Editing a minibinder against a Shewanella DUF2787 protein

An isoleucine on a strand of the target, a DUF2787 domain-containing protein from Shewanella, stood out at this site: several hydrophobic side chains of the 82-residue starting binder gathered around it. Every structure and binding outcome here was computed by a predictive model, and none was measured in an experiment.

Target sequence: MTIVPYPHLTLPASFYQLLGSYLNQRVEDIKDSETDMITLHFRDPDYSAEDGGFHPVEIGLERQGNDWQLCYLTDFAWSGGPFPELEKEIDFCFSDDRLYHCFIGSCHLTQANELLQTYLQNFISYVQNEVFKVELKLH

Starting binder: RKLSLSEMAQYVIDNSETIEEAKEKLEEVLSKLDSSLIAFIVRVLYFIKEYFRSFSAREIKEVKREVVEEVKEKYGNELSSN

Predicted starting complex, target first:
């Protein structure tokens, strides 16, 4: 199974390889389900509002013919209030070509290439060091 | 004497009372900025998040508040001078 490269920025080849590896682990399930939408959920079991840790990440993929298109990568964080809730903090929305941030606002994703490259390199490193439990969901 | 990421983070802590208040103040300042400055500020906040990963969500919120106020002070003045 292949992931269509994002057309407006060059993302690390290892990022696409990582995503492809998760899809290939579930090839028959994905084919049998006929789903058009897959999400990958990366969760550090030790992440908490009190002690910190690695922030949860969700990656959305949408079917495009026989291939898959990258839709978004969302980074979540616990709120700092007395009743913490897990909230979206950074959203790299490839479908909209925009970066969203919960406090700062939004801009075109091509304006945020330096952040995106650094974010993805760190994320890939964290996955390679097995800091996350990973779940693939079919929708 | 340029402010470091750590010094910017510390200043945010002292000046915001709630996340909603910080968001309102940021949106007001950011409506006057171009998209490249938005990307820069988000990158600064990302470095702070990575640097303070072992801190509590409360401590991170306080750090983010300091960065927000420093951005407002620094770039708000430059915008008003144009």
């Amino acid at each position: 199974m292949t992931i269509v490269p994002y057309p407006h920025l060059t993302l690390p080849a290892s990022f696409y390889q990582l995503l492809g590896s998760y899809l290939n682990q579930r090839v028959e399930d994905i084919k049998d389900s006929e789903t058009d939408m897959i999400t990958l959920h990366f969760r550090d079991p030790d992440y908490s509002a009190e002690d910190g840790g690695f922030h949860p990440v969700e990656i959305g993929l949408e079917r495009q013919g026989n291939d898959w298109q990258l839709c978004y990568l969302t980074d979540f964080a616990w709120s700092g209030g007395p009743f913490p809730e897990l909230e979206k903090e950074i959203d790299f929305c490839f479908s909209d070509d925009r970066l969203y941030h919960c406090f700062i606002g939004s801009c075109h994703l091509t304006q945020a290439n330096e952040l995106l490259q650094t974010y993805l390199q760190n994320f890939i490193s964290y996955v390679q060091n097995e800091v996350f439990k990973v779940e693939l969901k079919l929708h | 004497r340029k402010l470091s990421l750590s010094e910017m983070a510390q200043y945010v802590i002292d000046n915001s009372e709630t996340i909603e208040e910080a968001k309102e103040k940021l949106e007001e300042v950011l409506s006057k900025l171009d998209s490249s400055l938005i990307a820069f500020i988000v990158r600064v906040l990302y470095f702070i998040k990575e640097y303070f990963r072992s801190f509590s969500a409360r401590e991170i919120k306080e750090v983010k508040r300091e960065v927000v106020e420093e951005v407002k002070e620094k770039y708000g003045n430059e915008l008003s001078s144009n």

That isoleucine, Ile104, met Ile38, Ile41, Val42 and Leu45 of the binder's third helix. Further along, the binder's Tyr46 and Glu50 made hydrogen bonds to the target, while a loop and the start of the fourth helix paired with target backbone. Each round began from the best design so far.

Round 1 put phenylalanine in place of Ile38 and leucine in place of Phe55. Ile38 had rested on target Ile104, Ser106 and Cys107, while Phe55, in the loop, grazed target Asp51 and Gly52. The variant was predicted to bind more weakly and was dropped. It had no reliable pose; a rigid ring at position 38 may have crowded the target strand.

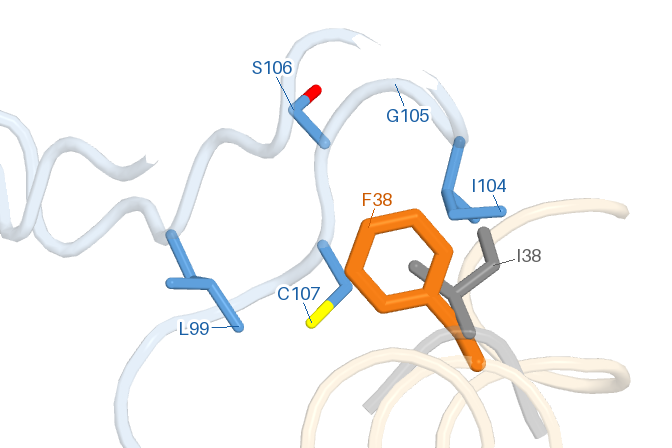
Phenylalanine in place of Ile38 near target Ile104, Ser106 and Cys107, with the old side chain gray, the new one orange and target residues blue. Dashes in these pictures mark polar contacts in a single prediction; the text follows the consensus of the predictions, so the two can differ.

Round 2 tried leucine in place of Ser35, methionine in place of Val42, threonine in place of Glu50 and isoleucine in place of Ala57. Ser35 had no lasting contact, Val42 sat among target Leu99, His101, Ile104 and Leu115, Glu50 hydrogen-bonded to target Tyr126, and Ala57 lay against target Ala49 and Trp78. Predicted to bind far more weakly, this design was discarded. Its placement was uncertain, perhaps because positions 42 and 57 lacked room for larger side chains.

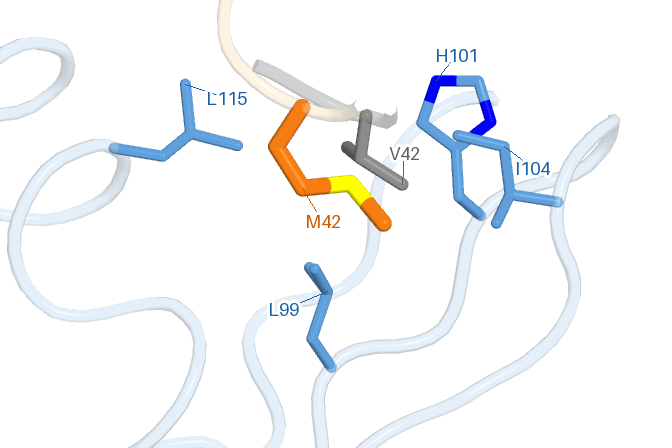
Methionine in place of Val42, with target Leu99, His101, Ile104 and Leu115.

Round 3 brought alanine in place of Arg53, glutamate in place of Phe55, proline in place of Ser56 and methionine in place of Lys64. Arg53 had engaged target Gly53, Phe54 and Tyr126, Phe55 skimmed the target loop, Ser56 touched target Glu50, and Lys64 formed a salt bridge with target Glu89. The result was predicted to bind more tightly, and all four edits were kept. Ala53 preserved the backbone hydrogen bond to target Gly53, Glu55 and Pro56 made only light contact, and Met64 settled on target Phe103. That nonpolar contact may have helped, as may a new salt bridge from binder Arg58 to target Glu50.

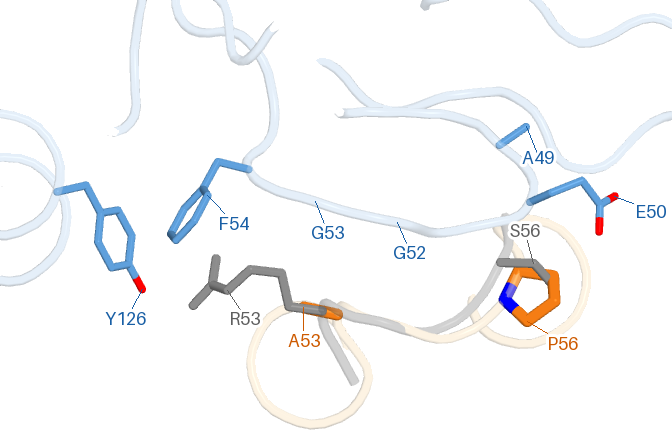
Alanine in place of Arg53 and proline in place of Ser56, with target Ala49, Glu50, Gly53, Phe54 and Tyr126.

Round 4 placed glycine in place of Leu5, a first-helix residue without steady contact, and aspartate in place of Ser54, which brushed target Glu50, Asp51 and Gly52. The design was predicted to bind about as tightly as before, and neither edit was retained. Gly5 found no partner and Asp54 stayed peripheral, which probably explained the indifference.

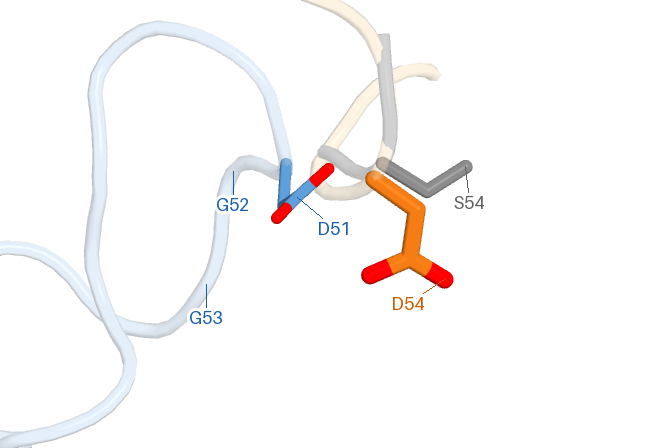
Aspartate in place of Ser54, beside target Asp51, Gly52 and Gly53.

Round 5 combined glutamate in place of Ile41, methionine in place of Arg43 and serine in place of Leu79. Ile41 and Leu79 had both covered target Ile104, and Arg43 had paired with target Glu114. The combination was predicted to bind much more weakly and was abandoned. No dependable pose emerged, but polar groups would plausibly make poor neighbours for the target's isoleucine.

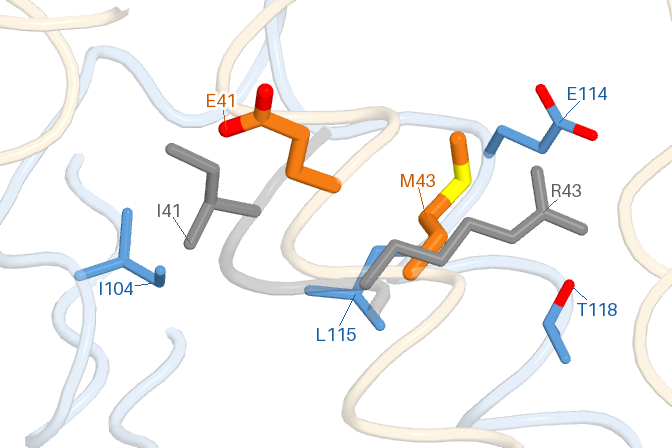
Methionine in place of Arg43 and glutamate in place of Ile41, with target Ile104, Glu114 and Leu115.

Round 6 introduced glutamate in place of Val42, which touched target Leu99, His101 and Leu115, and tyrosine in place of Pro56, which grazed target Ala49 and Glu50. This pair was predicted to bind far more weakly and was set aside. The binder could not be placed with confidence, possibly because burying a carboxylate among leucines is costly.

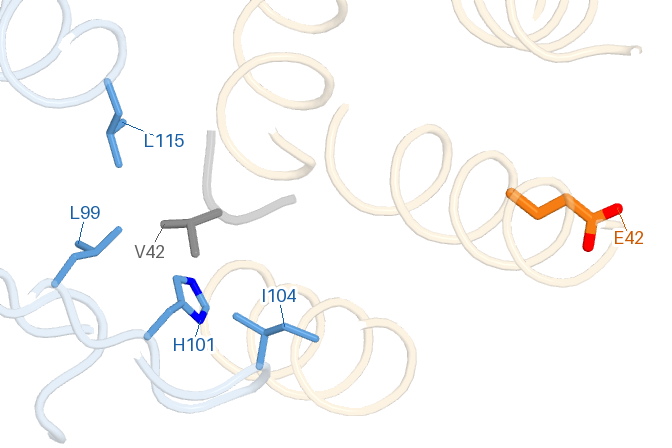
Glutamate in place of Val42, overlaid on the earlier pose, with target Leu99, His101, Ile104 and Leu115.

Round 7 used valine in place of Ile38, then resting on target Cys107, and phenylalanine in place of Ser54, at the fringe of the target loop. The variant, predicted to bind much more weakly, went no further. With no trustworthy pose, either a shorter reach at position 38 or bulk in the loop could have been responsible.

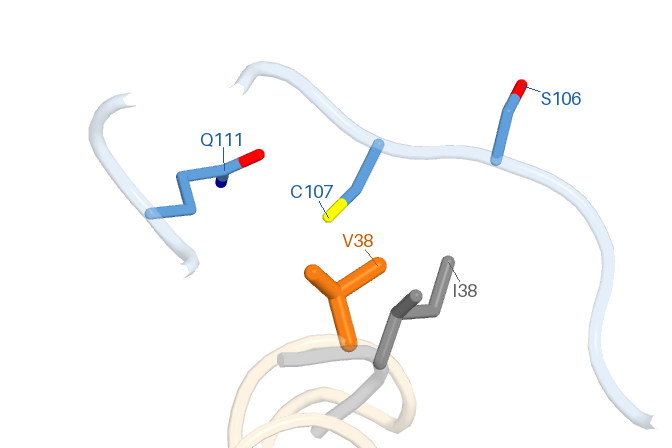
Valine in place of Ile38, near target Ser106, Cys107 and Gln111.

Round 8 tested leucine in place of Ile38, tryptophan in place of Val42, methionine in place of Ala57 and tryptophan in place of Asn82. On the target, these residues had respectively met Cys107, the patch around Leu99, Ala49 with Trp78, and, faintly, Ser106. The design was predicted to bind far more weakly and was rejected. Its pose was unresolved; as in round 2, enlarging positions 42 and 57 may have pushed the surfaces apart.

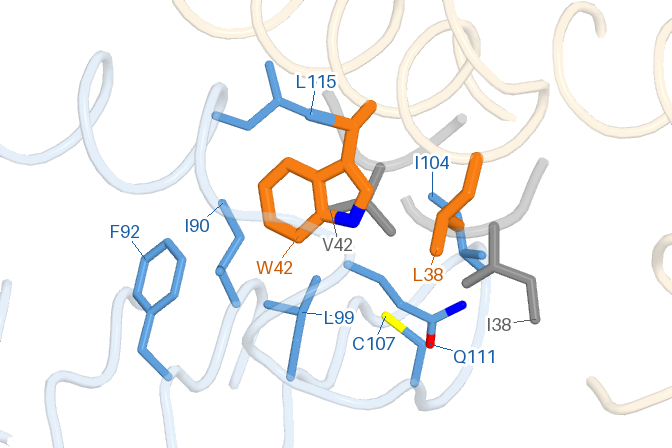
Tryptophan in place of Val42 and leucine in place of Ile38, with target Ile90, Leu99, Ile104, Cys107 and Leu115.

Round 9 put leucine in place of Arg43 and glutamine in place of Lys49. Both old residues had made salt bridges, Arg43 to target Glu114 and Lys49 to target Asp75 and Glu89. The new design was predicted to bind more tightly and became the best design so far. Leu43 lay on target Leu115, and Gln49 hydrogen-bonded to target His55. Neutral side chains may have cost less to withdraw from water, offsetting the lost charge pairs.

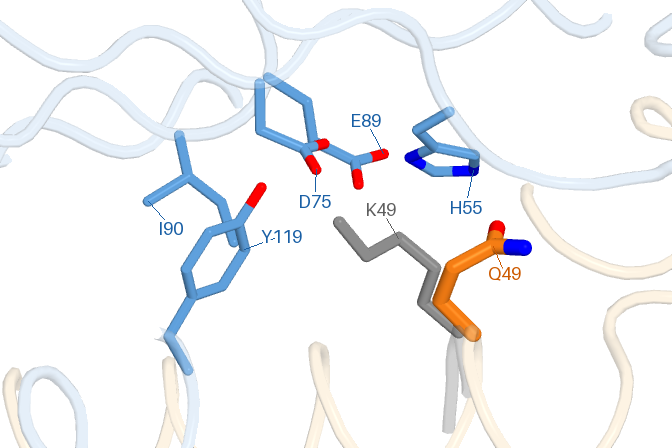
Glutamine in place of Lys49, with target His55, Asp75 and Glu89.

Round 10 tried glutamate in place of Ser36, a loop residue against target Gln111, and arginine in place of Glu50, the hydrogen-bond partner of target Tyr126. With these edits the binder was predicted to bind much more weakly, so both were dropped. There was no reliable pose, but arginine's side chain cannot accept a hydrogen bond as glutamate's can, which may have mattered.

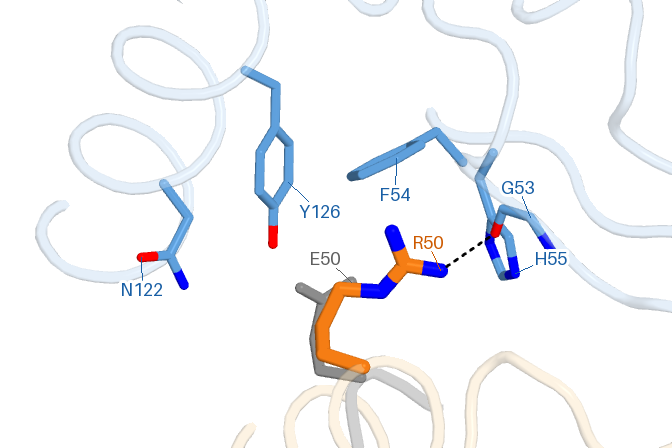
Arginine in place of binder Glu50, near target Phe54, Asn122 and Tyr126.

Round 11 had glutamine in place of Leu5 and glutamine in place of Tyr46. The backbone of Leu5 had by then bonded to target Glu114, while Tyr46 lay on target Leu115 and Tyr119 and hydrogen-bonded to target Asn122. Predicted to bind far more weakly, the variant was discarded. It found no convincing placement; glutamine probably could not replace the ring's broad packing surface.

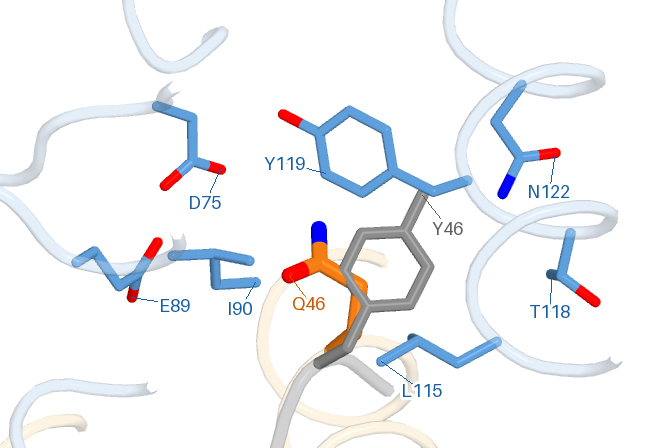
Glutamine in place of Tyr46, among target Leu115, Tyr119 and Asn122.

Round 12 brought glycine in place of Ser4, which hydrogen-bonded to target Glu114, and lysine in place of Leu79, which reached target Ile104 from the binder's tail. The design was predicted to bind more weakly and was not kept. Neither new residue held a steady contact. Third-helix residues gained contact with target Ile104, apparently without making up the loss.

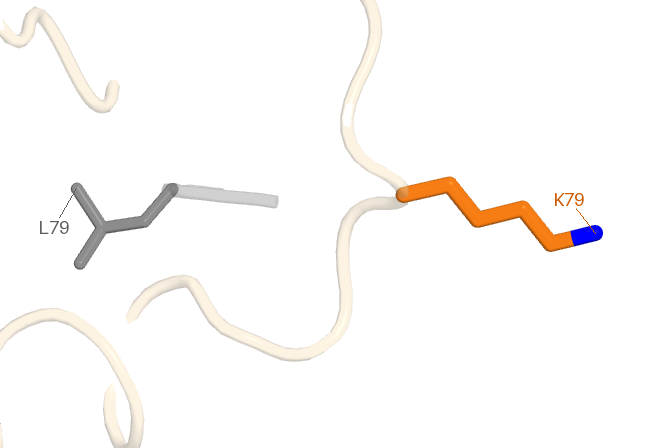
Lysine in place of Leu79, with the old binder overlaid on the new pose and no target residue near enough to draw.

Round 13 combined isoleucine in place of Leu5, glycine in place of Ser36, serine in place of Ala57 and leucine in place of Met64. Their target partners had been, in order, Glu114, Gln111, Ala49 with Trp78, and Phe103. This version was predicted to bind much more weakly and was abandoned. Its pose was too uncertain for contacts to explain the result.

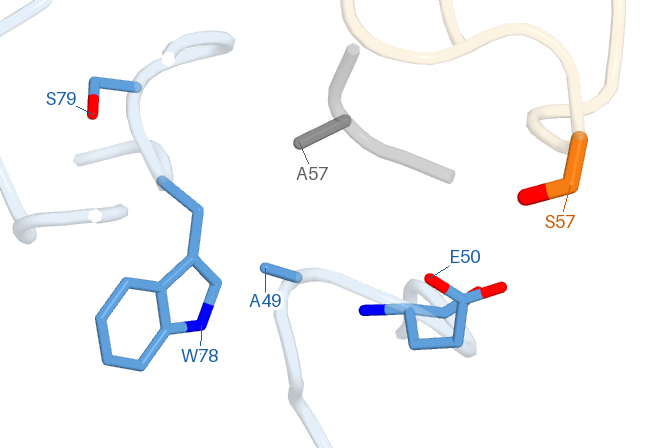
Serine in place of Ala57, overlaid on the earlier pose, with target Ala49 and Trp78.

Round 14 introduced valine in place of Ser36, leucine in place of Phe47 and arginine in place of Ala53. The old residues had touched target Gln111, Thr118 and the Gly53 backbone, respectively. The binder was now predicted to bind more tightly, and all three edits were carried forward. Val36 stayed on target Gln111, Leu47 only skimmed target Thr118, and Arg53 regained target Phe54 and Tyr126. Those restored contacts suggested that round 3 may have gained despite its alanine, though neither round isolated that edit.

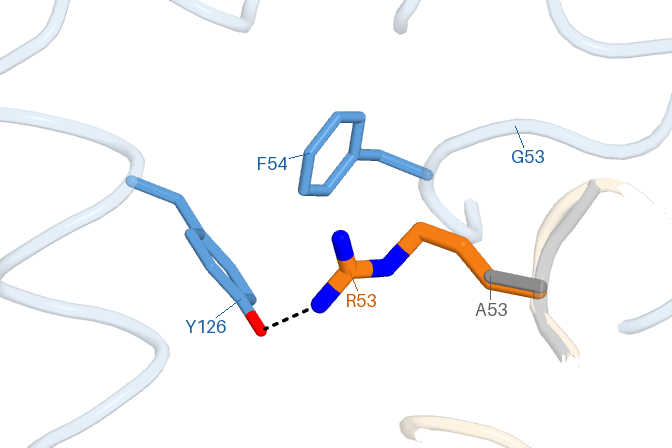
Arginine in place of Ala53, with target Gly53, Phe54 and Tyr126.

Round 15 tested threonine in place of Glu50, histidine in place of Arg53 and tryptophan in place of Met64. Glu50 and Arg53 had both hydrogen-bonded to target Tyr126, and Met64 had leaned on target Phe103. The variant was predicted to bind far more weakly and was dropped. No clear pose resulted; the shorter side chains may have fallen short of the tyrosine, or the tryptophan may not have fitted.

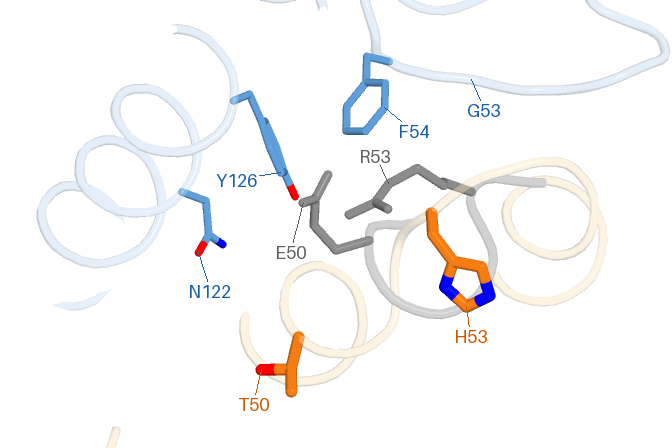
Histidine in place of Arg53 and threonine in place of binder Glu50, with target Phe54, Asn122 and Tyr126.

Round 16 used threonine in place of Ala39, serine in place of Ala57 and asparagine in place of Lys61. Ala39 had faced target Ala112, and Ala57 target Ala49 and Trp78. Lys61 had lain along target Ser79, Gly80 and Phe103, with a salt bridge to target Glu89. The design, predicted to bind more weakly, was set aside. Ser57 kept the alanine's contacts, while Thr39 and Asn61 bonded to the backbones of target Gln111 and Trp78. These bonds perhaps did not repay the lost salt bridge.

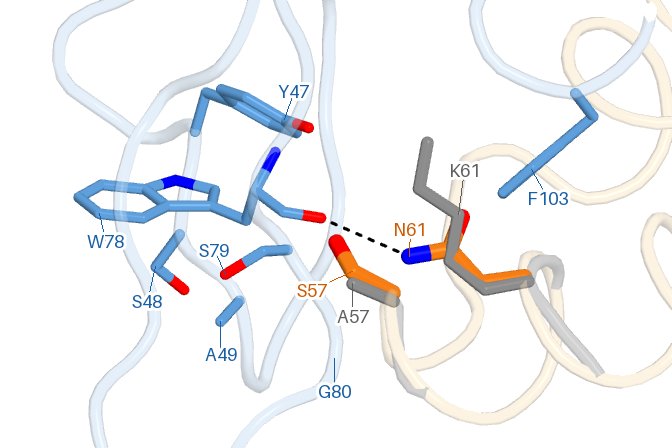
Asparagine in place of Lys61 and serine in place of Ala57, with target Ala49, Trp78, Ser79, Gly80 and Phe103.

Round 17 put alanine in place of Leu5, by then without steady contact, and glycine in place of Ser54, which brushed target Asp51 and Gly52. Predicted to bind more tightly, this became the best design so far. Neither new residue added contacts, but binder Val42 gained target Ile90 and Ile104, while loop contacts with target Gln111 disappeared. Glycine's backbone freedom may have let the third helix settle differently.

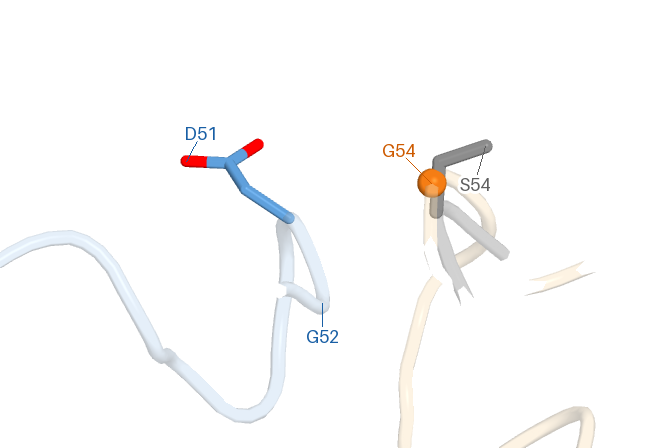
Glycine in place of Ser54, beside target Asp51 and Gly52.

Round 18 tried leucine in place of Ile41, which touched target Ile104, and phenylalanine in place of Tyr75, a fourth-helix residue with no lasting target contact. The design was predicted to bind more tightly, and both edits were kept. Leu41 remained on target Ile104, Phe75 found no partner, and binder Arg53 lost its hydrogen bond to target Tyr126. The contacts did not explain the gain.

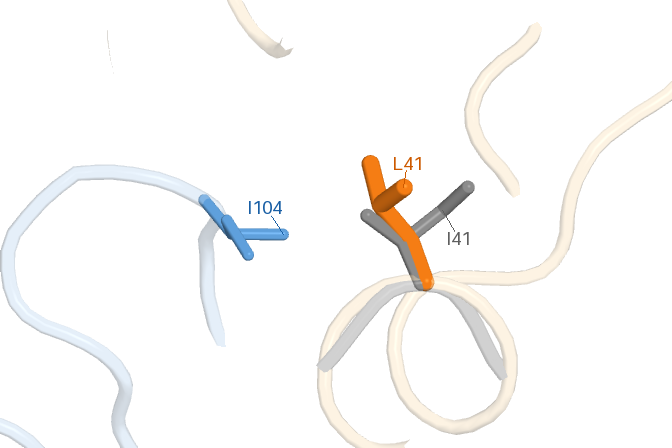
Leucine in place of Ile41, against target Ile104.

The round 18 design was the best overall, with a confidently modelled interface, and was predicted to bind far more tightly than the start.

Final binder: RKLSASEMAQYVIDNSETIEEAKEKLEEVLSKLDSVLIAFLVLVLYLIQEYFRGEPAREIKEVMREVVEEVKEKFGNELSSN

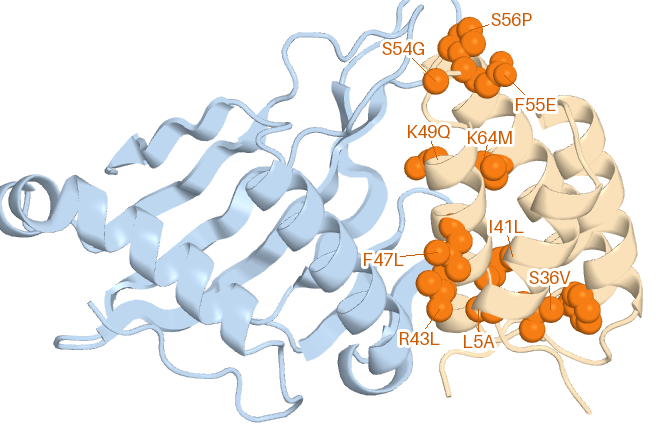
The whole final complex, with the target pale blue, the binder pale orange and side chains that differ from the start as orange spheres.

The predictions favored a hydrophobic face on the binder's third helix: isoleucine at 38, leucine at 41 and 43, and a compact valine at 42, together covering target Ile104 and Leu115. Binder Tyr46 supplied a ring and a hydrogen bond to target Asn122, neutral Gln49 ended up bonded to target Glu89, and binder Glu50 held target Tyr126. Beyond that helix, the preferred design anchored Arg53 and a small Ala57 to target backbone, with glycine at 54. It paired Arg58 and Lys61 with target glutamates and laid a flexible Met64 on target Phe103.

Because edits always came in groups, the lessons for single positions remained inferences. The predictions disfavored designs with charge at binder positions 41, 42 or 79, larger side chains at 42 or 57, or any of the tested replacements for binder Ile38, Tyr46, Glu50 and Met64.